The target was an EfeO-type cupredoxin-like domain-containing protein from Actinomycetota.

Target sequence: MIPSEDTVEKGKVTFNVSNKGPEDDHELVVIKTDLSPVDLPTNPNGSVNEEGQGIEAIGEIAEFPPGEERTQAFDLESGSYVLICNVYDEAEKESHYQEGMRVSLTVE

Starting minibinder: QTIEEVKEELKKEYGLDLPDKPGEYESKENADVYFYVENGYLITLVKTKDGIEVFMIKVKELVEINQ

In silico complex, binder last:
């Protein structure tokens, strides 16, 4: 049986995040939640309300531009997580979360 | 730039062979989302009117098990 590639062990987990662009800044927000990635509580503009019910924002890698990478470690307990970009594009009136920048991660 | 061209770039730079359409979720009028899990990468491609946004997360754990 081959383990899932979206599962990591609990403890210090390092994220290397690449924004390959071409145009938007992105961030990474690490959210502990049992909710589906599509069901996170949102603000009126469609971004995730990081203080909303059913989630716990563990930390974030601050917004950075195309062509750059960031690396940051977080101490993660066992559980279900959702990783998002929570940038809101003011010019286009678009939430990156609503555009689909959300993915589940299981920590064991 | 097309989704297939992005896939070829990721194969060239990272050795990733992304499947055709395993993770197409939802679309807005001008956007499609493709999600892949490959070789420890979580990869999101968002097709927008201005191009394809590419966001990649490599997850690496530092194993210190204090039990």

All structures and binding effects described here were computed, and none was measured.

The first variant put methionine in place of Ile57, serine in place of Val59 and aspartate in place of Glu61, in and just after the binder's fourth strand. Ile57 had packed against target Phe15, Val17, Leu28 and Leu83, Val59 against Val8 and Phe15, and Glu61 against Val8 and Glu9. The edits made for a far worse predicted binder, with no reliable placement on the target. Losing branched hydrophobic side chains may have undermined the strand's seating.

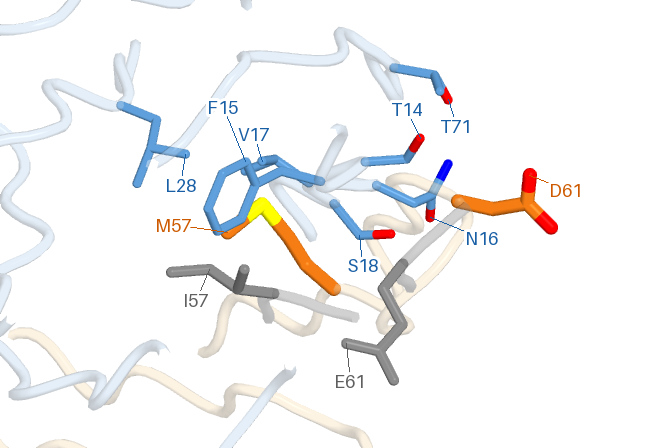
Met57 and Asp61, overlaid on the earlier pose near target Phe15, Val17 and Leu28, with old side chains gray, new ones orange and target residues blue. These views use one predicted model apiece and draw its polar contacts as dashes; the text counts only contacts that most of the models share.

Next came phenylalanine in place of Leu10, a helix residue without steady target contact, and glutamine in place of Thr44, which grazed target Gly100. The complex was likely looser than with the starting design. Its pose was uncertain, leaving no contacts to explain the loss.

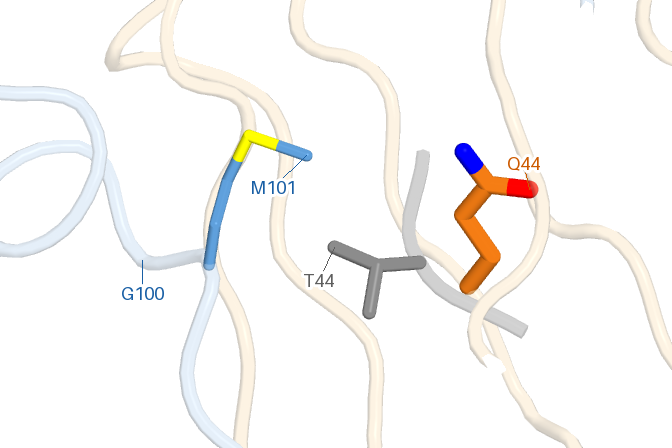
Glutamine in place of Thr44, overlaid on the earlier pose near target Gly100 and Met101.

Methionine in place of Glu13 and leucine in place of Lys49 altered residues that formed salt bridges with target Lys20 and Glu92, respectively. With these installed, the binder was expected to prove inferior. Again no dependable pose emerged, but neither replacement could pair with a charge, which may have been the cost.

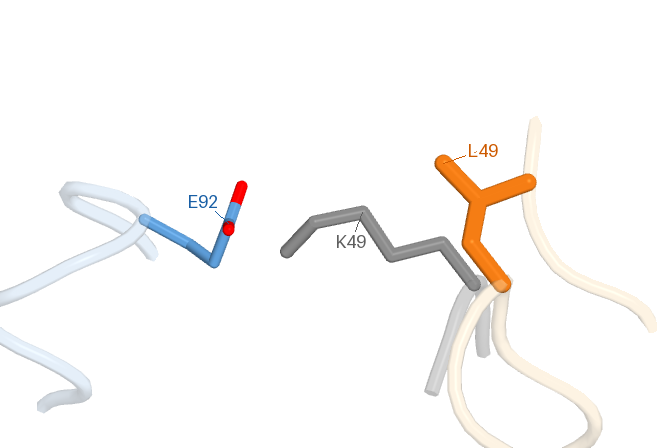
Leucine in place of Lys49, beside target Glu92.

Leucine in place of Lys28, a first-strand residue with no steady contact, was examined with leucine in place of Phe55, which packed on target Val17, His26, Leu28 and Met101. Predicted binding was greatly enhanced, and this variant became the current lead. The binder's Leu28 lay against target Glu99, while Leu55 touched Val17, Asn19, His26 and Met101. Added packing or a better fit could have helped, though the edits were not separated.

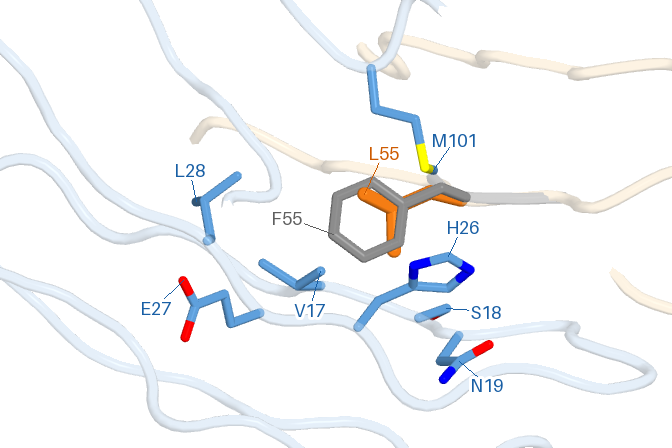
Leucine in place of Phe55, among target Val17, Asn19, His26 and Met101.

A variant with isoleucine in place of Val33, which rested on target Gly100, and glutamate in place of Asn66, which had no steady partner, was compared with the current lead. Its predicted binding was judged worse. Ile33 still met Gly100, and Glu66 found no partner. The larger side chain may have fitted poorly so near the target's backbone.

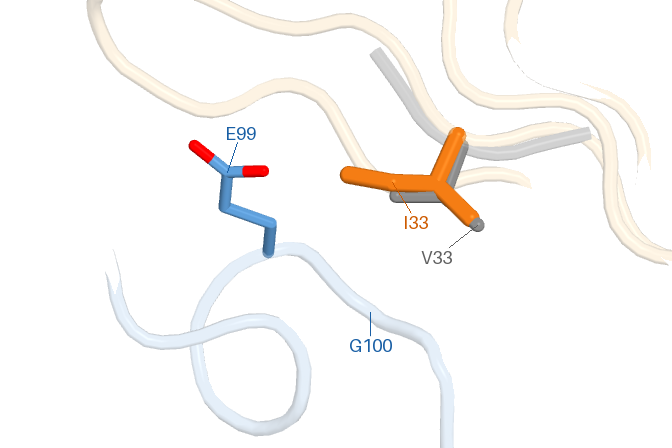
Isoleucine in place of Val33, by target Glu99 and Gly100.

Glycine in place of Glu61 removed a loop side chain that now lay on target Val13. This made for a better predicted binder and was carried forward. Gly61 only brushed target Lys12, but binder Val63 took up packing on Val13, and Leu62 gained a backbone hydrogen bond to target Glu108. Glycine's flexibility probably let the following strand settle against the target.

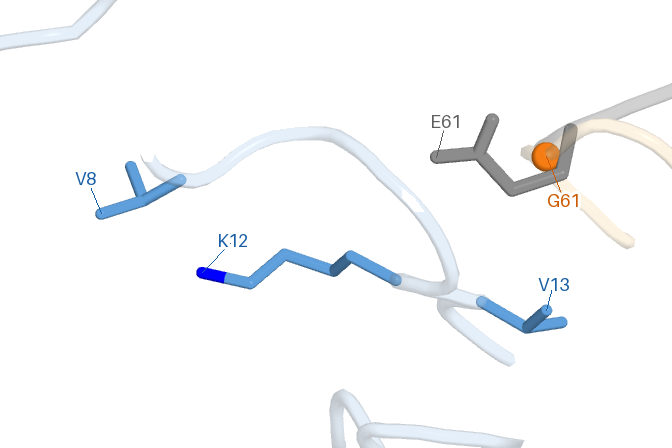
Glycine in place of Glu61, near target Val8, Lys12 and Val13.

Threonine in place of Glu64 changed a fifth-strand residue that paired through its backbone with target Thr106 and sat near the like charge of Glu108. The complex was likely about as tight as with the current lead, which stayed. Thr64 kept the pairing and hydrogen-bonded to Glu108, suggesting the repulsion had cost little.

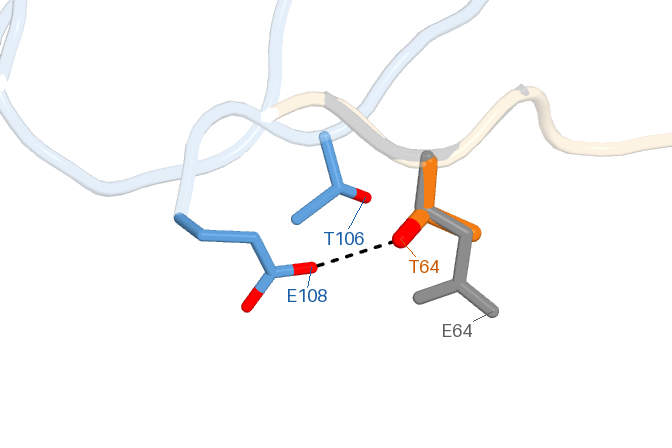
Threonine in place of Glu64, beside target Thr106 and Glu108.

The next variant had valine in place of Glu26, leucine in place of Val54 and isoleucine in place of Met56. Glu26 had formed a salt bridge with target Arg102, while the others paired with the target's backbone and packed on Lys20. So edited, the binder was expected to prove inferior. Leu54 and Ile56 kept those contacts, but the bridge vanished and binder Tyr14 lost hold of Lys20. Either loss could have mattered.

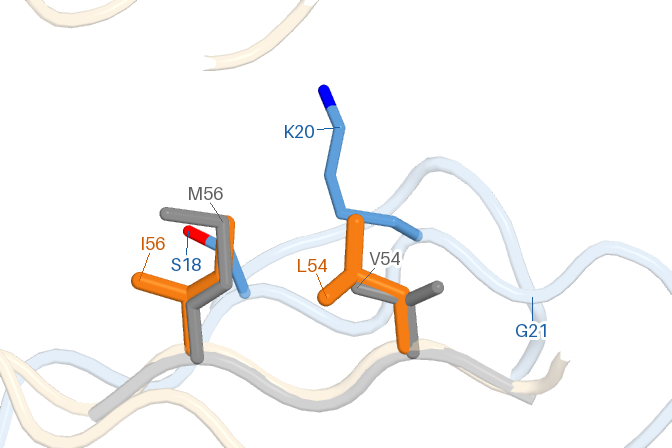
Leucine in place of Val54 and isoleucine in place of Met56, along target Ser18, Lys20 and Gly21.

Isoleucine in place of Phe35 and lysine in place of Gly51 were examined at strand positions then lacking steady contacts. Modelled binding was enhanced, and both edits were kept. Ile35 lightly touched target Gly100, Arg102 and Val103, while Lys51 formed salt bridges with Glu23 and Asp24. A positive charge plausibly suited that acidic loop, although binder Lys49 lost its bridge to Glu92 and Ile35 may also have contributed.

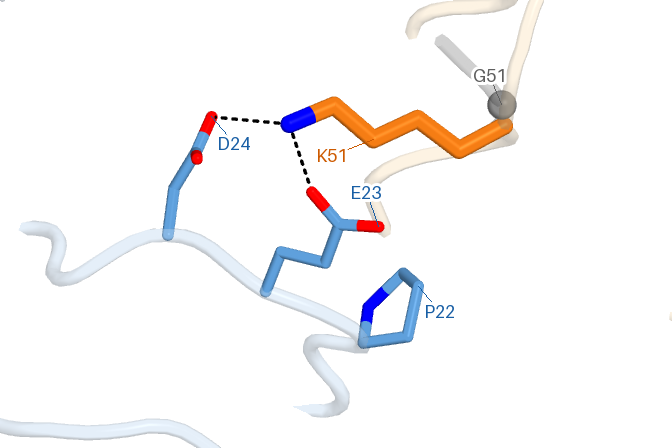
Lysine in place of Gly51, facing target Pro22, Glu23 and Asp24.

Aspartate in place of both Glu26 and Glu53 shortened the partner of target Arg102 and a residue that hydrogen-bonded to target His26 and the backbone of Glu23 and Asp24. Predicted binding was judged far worse. Asp26 scarcely reached Arg102, and Asp53 lost those hydrogen bonds while lying near the like charges of Asp24 and Glu99. Keeping the charge was apparently no substitute for reach.

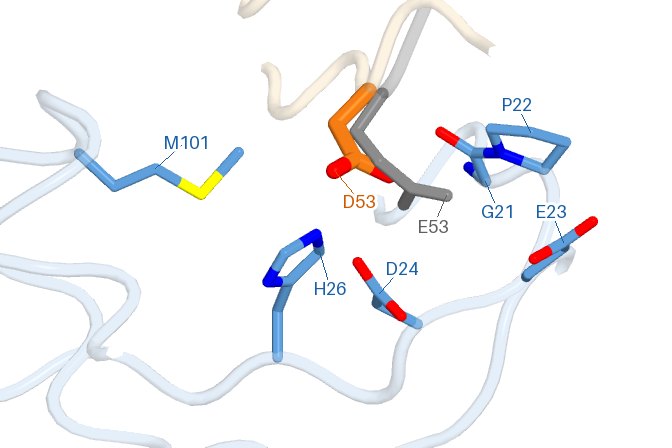
Aspartate in place of Glu53, near target Glu23, Asp24, His26 and Met101.

Threonine in place of that same Glu53 was paired with tyrosine in place of Lys60, whose backbone bonded to target Thr14. They made for a far worse predicted binder. Tyr60 added packing on Thr14, but Thr53 only skimmed the target's loop, the pose shifted, and binder Leu62 lost its bond to Glu108. Either edit might have caused the displacement.

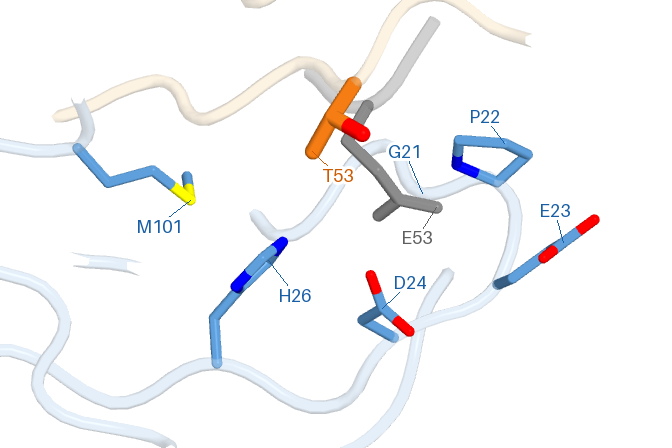
Threonine in place of Glu53, near target Gly21, Pro22, His26 and Met101.

Then came threonine in place of Val33, leucine in place of Met56 and asparagine in place of Lys60. Val33 had packed on target Gly100, Met56 had paired with Ser18 and touched Lys20, and Lys60 had paired with Thr14. The complex was likely tighter, and this variant became the current lead. Leu56 and Asn60 kept the backbone pairing, though Leu56 left Lys20. Thr33 stayed on Gly100 and hydrogen-bonded to the backbone of Glu99, so a hydroxyl without added bulk may have supplied the gain.

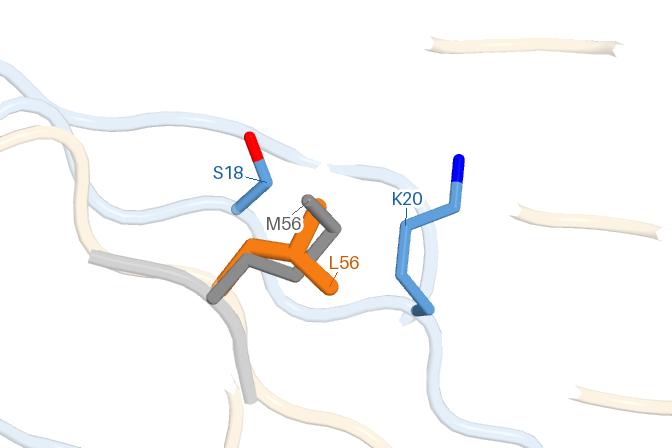
Leucine in place of Met56, beside target Ser18 and Lys20.

Asparagine in place of Glu64 revisited the neighbor of target Thr106 and Glu108. With it installed, the binder was expected to prove roughly equivalent, and it was not kept. Like threonine, asparagine retained the backbone pairing and bonded to Glu108, so side-chain identity seemed secondary here.

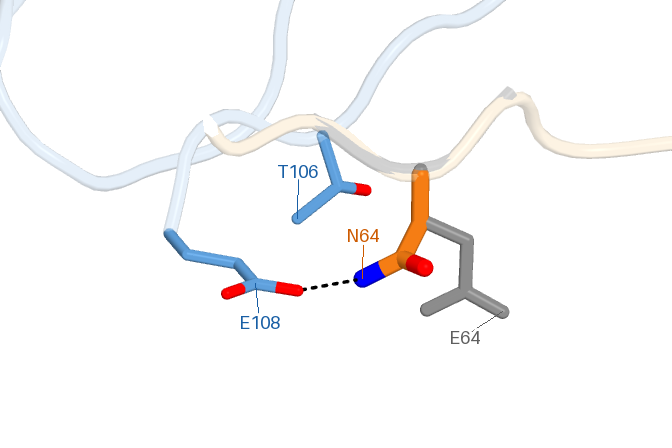
Asparagine in place of Glu64, beside target Thr106 and Glu108.

Phenylalanine in place of Leu55, which packed on target Val17, Asn19, His26 and Met101, was examined with glutamate in place of Asn66, by now bonded to Ser104 and Thr106. Predicted binding was essentially unaffected, and the current lead stayed. Phe55 additionally reached target Ser18 and Phe64, while Glu66 lost its contacts. The effects could have cancelled or both been small.

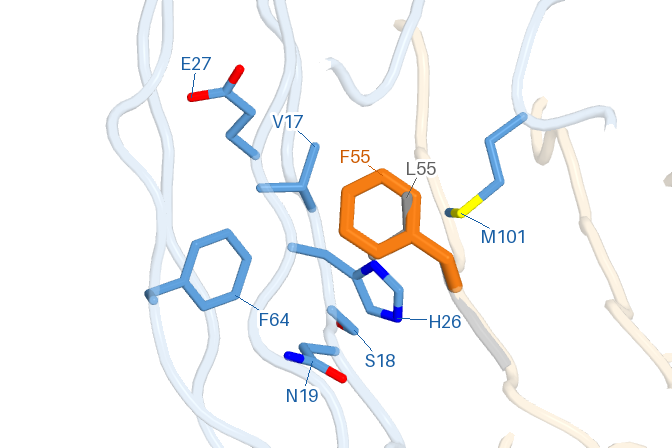
Phenylalanine in place of Leu55, among target Val17, His26, Phe64 and Met101.

Another variant carried methionine in place of Ile35, which now packed on target Val103, and isoleucine in place of Glu53, the hydrogen-bonding partner of His26 and the acidic loop. Its predicted binding was judged about equivalent, and it was set aside. Met35 kept Val103, Ile53 made only glancing contacts, and binder Asn30 gained a hydrogen bond to target Glu94. That bond, or shedding a charge near Asp24, may have compensated, so Glu53 was not indispensable.

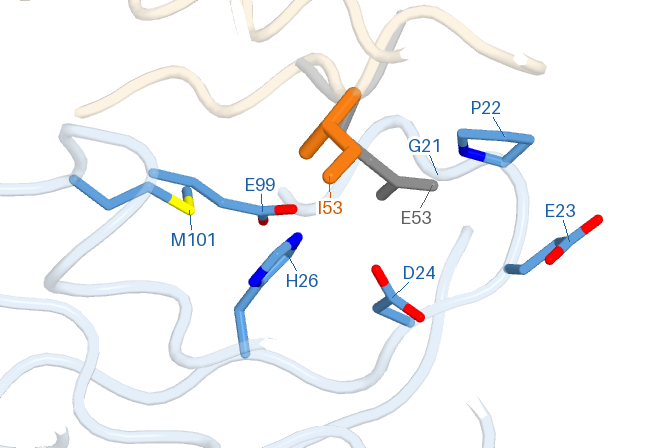
Isoleucine in place of Glu53, near target Asp24, His26, Glu99 and Met101.

Phenylalanine in place of Leu55 was then tried alone, in the same pocket by target Val17 and Met101. It made for a practically unchanged predicted binder and was not adopted. The ring again reached Ser18 and Phe64, to no evident benefit. This pointed to binder Leu28 as the source of the earlier large gain, and suggested that Glu66 cost little and Ile33 had been the liability, although the backgrounds differed.

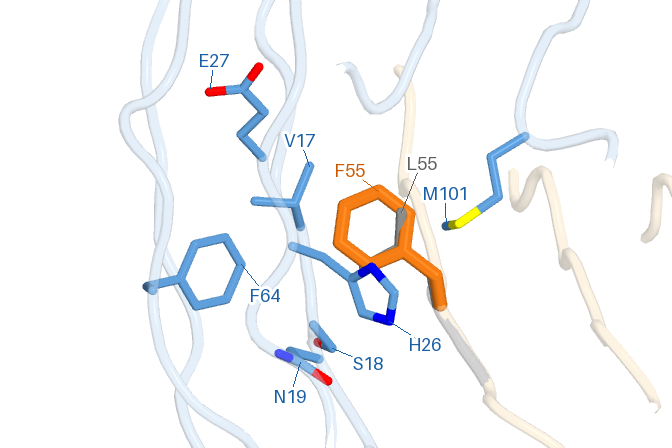
Phenylalanine in place of Leu55, with target Ser18, Asn19, Phe64 and Met101.

Glutamine in place of binder Leu28, which lay on target Glu99, came with glutamate in place of Lys58, the backbone partner of Asn16. The complex was likely far looser than with the current lead. Gln28 hydrogen-bonded to the backbone of Gln98 and Glu99, and Glu58 added a bond to Asn16, but binder Ile57, Leu62 and Val63 lost contact with target Phe15, Glu108 and Val13, respectively. The new polar bonds apparently could not offset that loosening, which either edit might have caused.

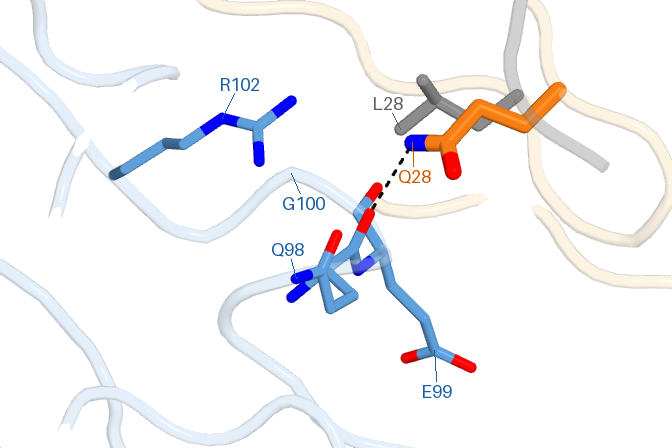
Glutamine in place of Leu28, by target Gln98, Glu99, Gly100 and Arg102.

The best design overall carried Leu28, Thr33, Ile35, Lys51, Leu55, Leu56, Asn60 and Gly61. It had a confidently modelled interface and was predicted to bind far better than the start.

Its sequence was: QTIEEVKEELKKEYGLDLPDKPGEYESLENADTYIYVENGYLITLVKTKDKIEVLLIKVNGLVEINQ

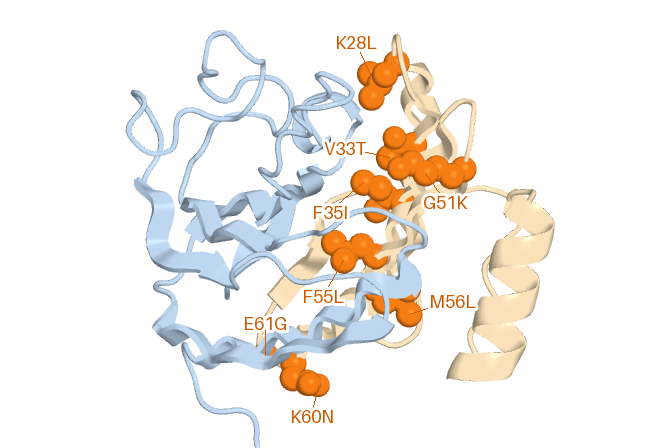
The final complex, with the target pale blue, the binder pale orange and side chains that differ from the start as orange spheres.

The predictions favored a binder that paired backbone to backbone with two target strands, residues 54 to 60 along target Thr14 to Gly21 and residues 62 to 66 along Ser104 to Glu108, with glycine at 61 between them. Hydrophobic side chains at binder 55, 57, 59 and 63 covered target Val13, Phe15, Val17 and Met101, with leucine or phenylalanine serving at 55. Near target Glu99 and Gly100, the preference appeared to be leucine at 28 and a small hydroxyl-bearing residue at 33. Around the edge, the favored design matched binder Glu13 to target Lys20, Glu26 to Arg102, and Lys51 to Glu23 and Asp24.

Variants that shortened Glu26, put aspartate or threonine at 53, enlarged 33, or made 28 or 59 polar all fared worse in the predictions, though always alongside other edits. Extra hydrogen bonds at 64 and extra bulk at 55 brought no clear predicted gain.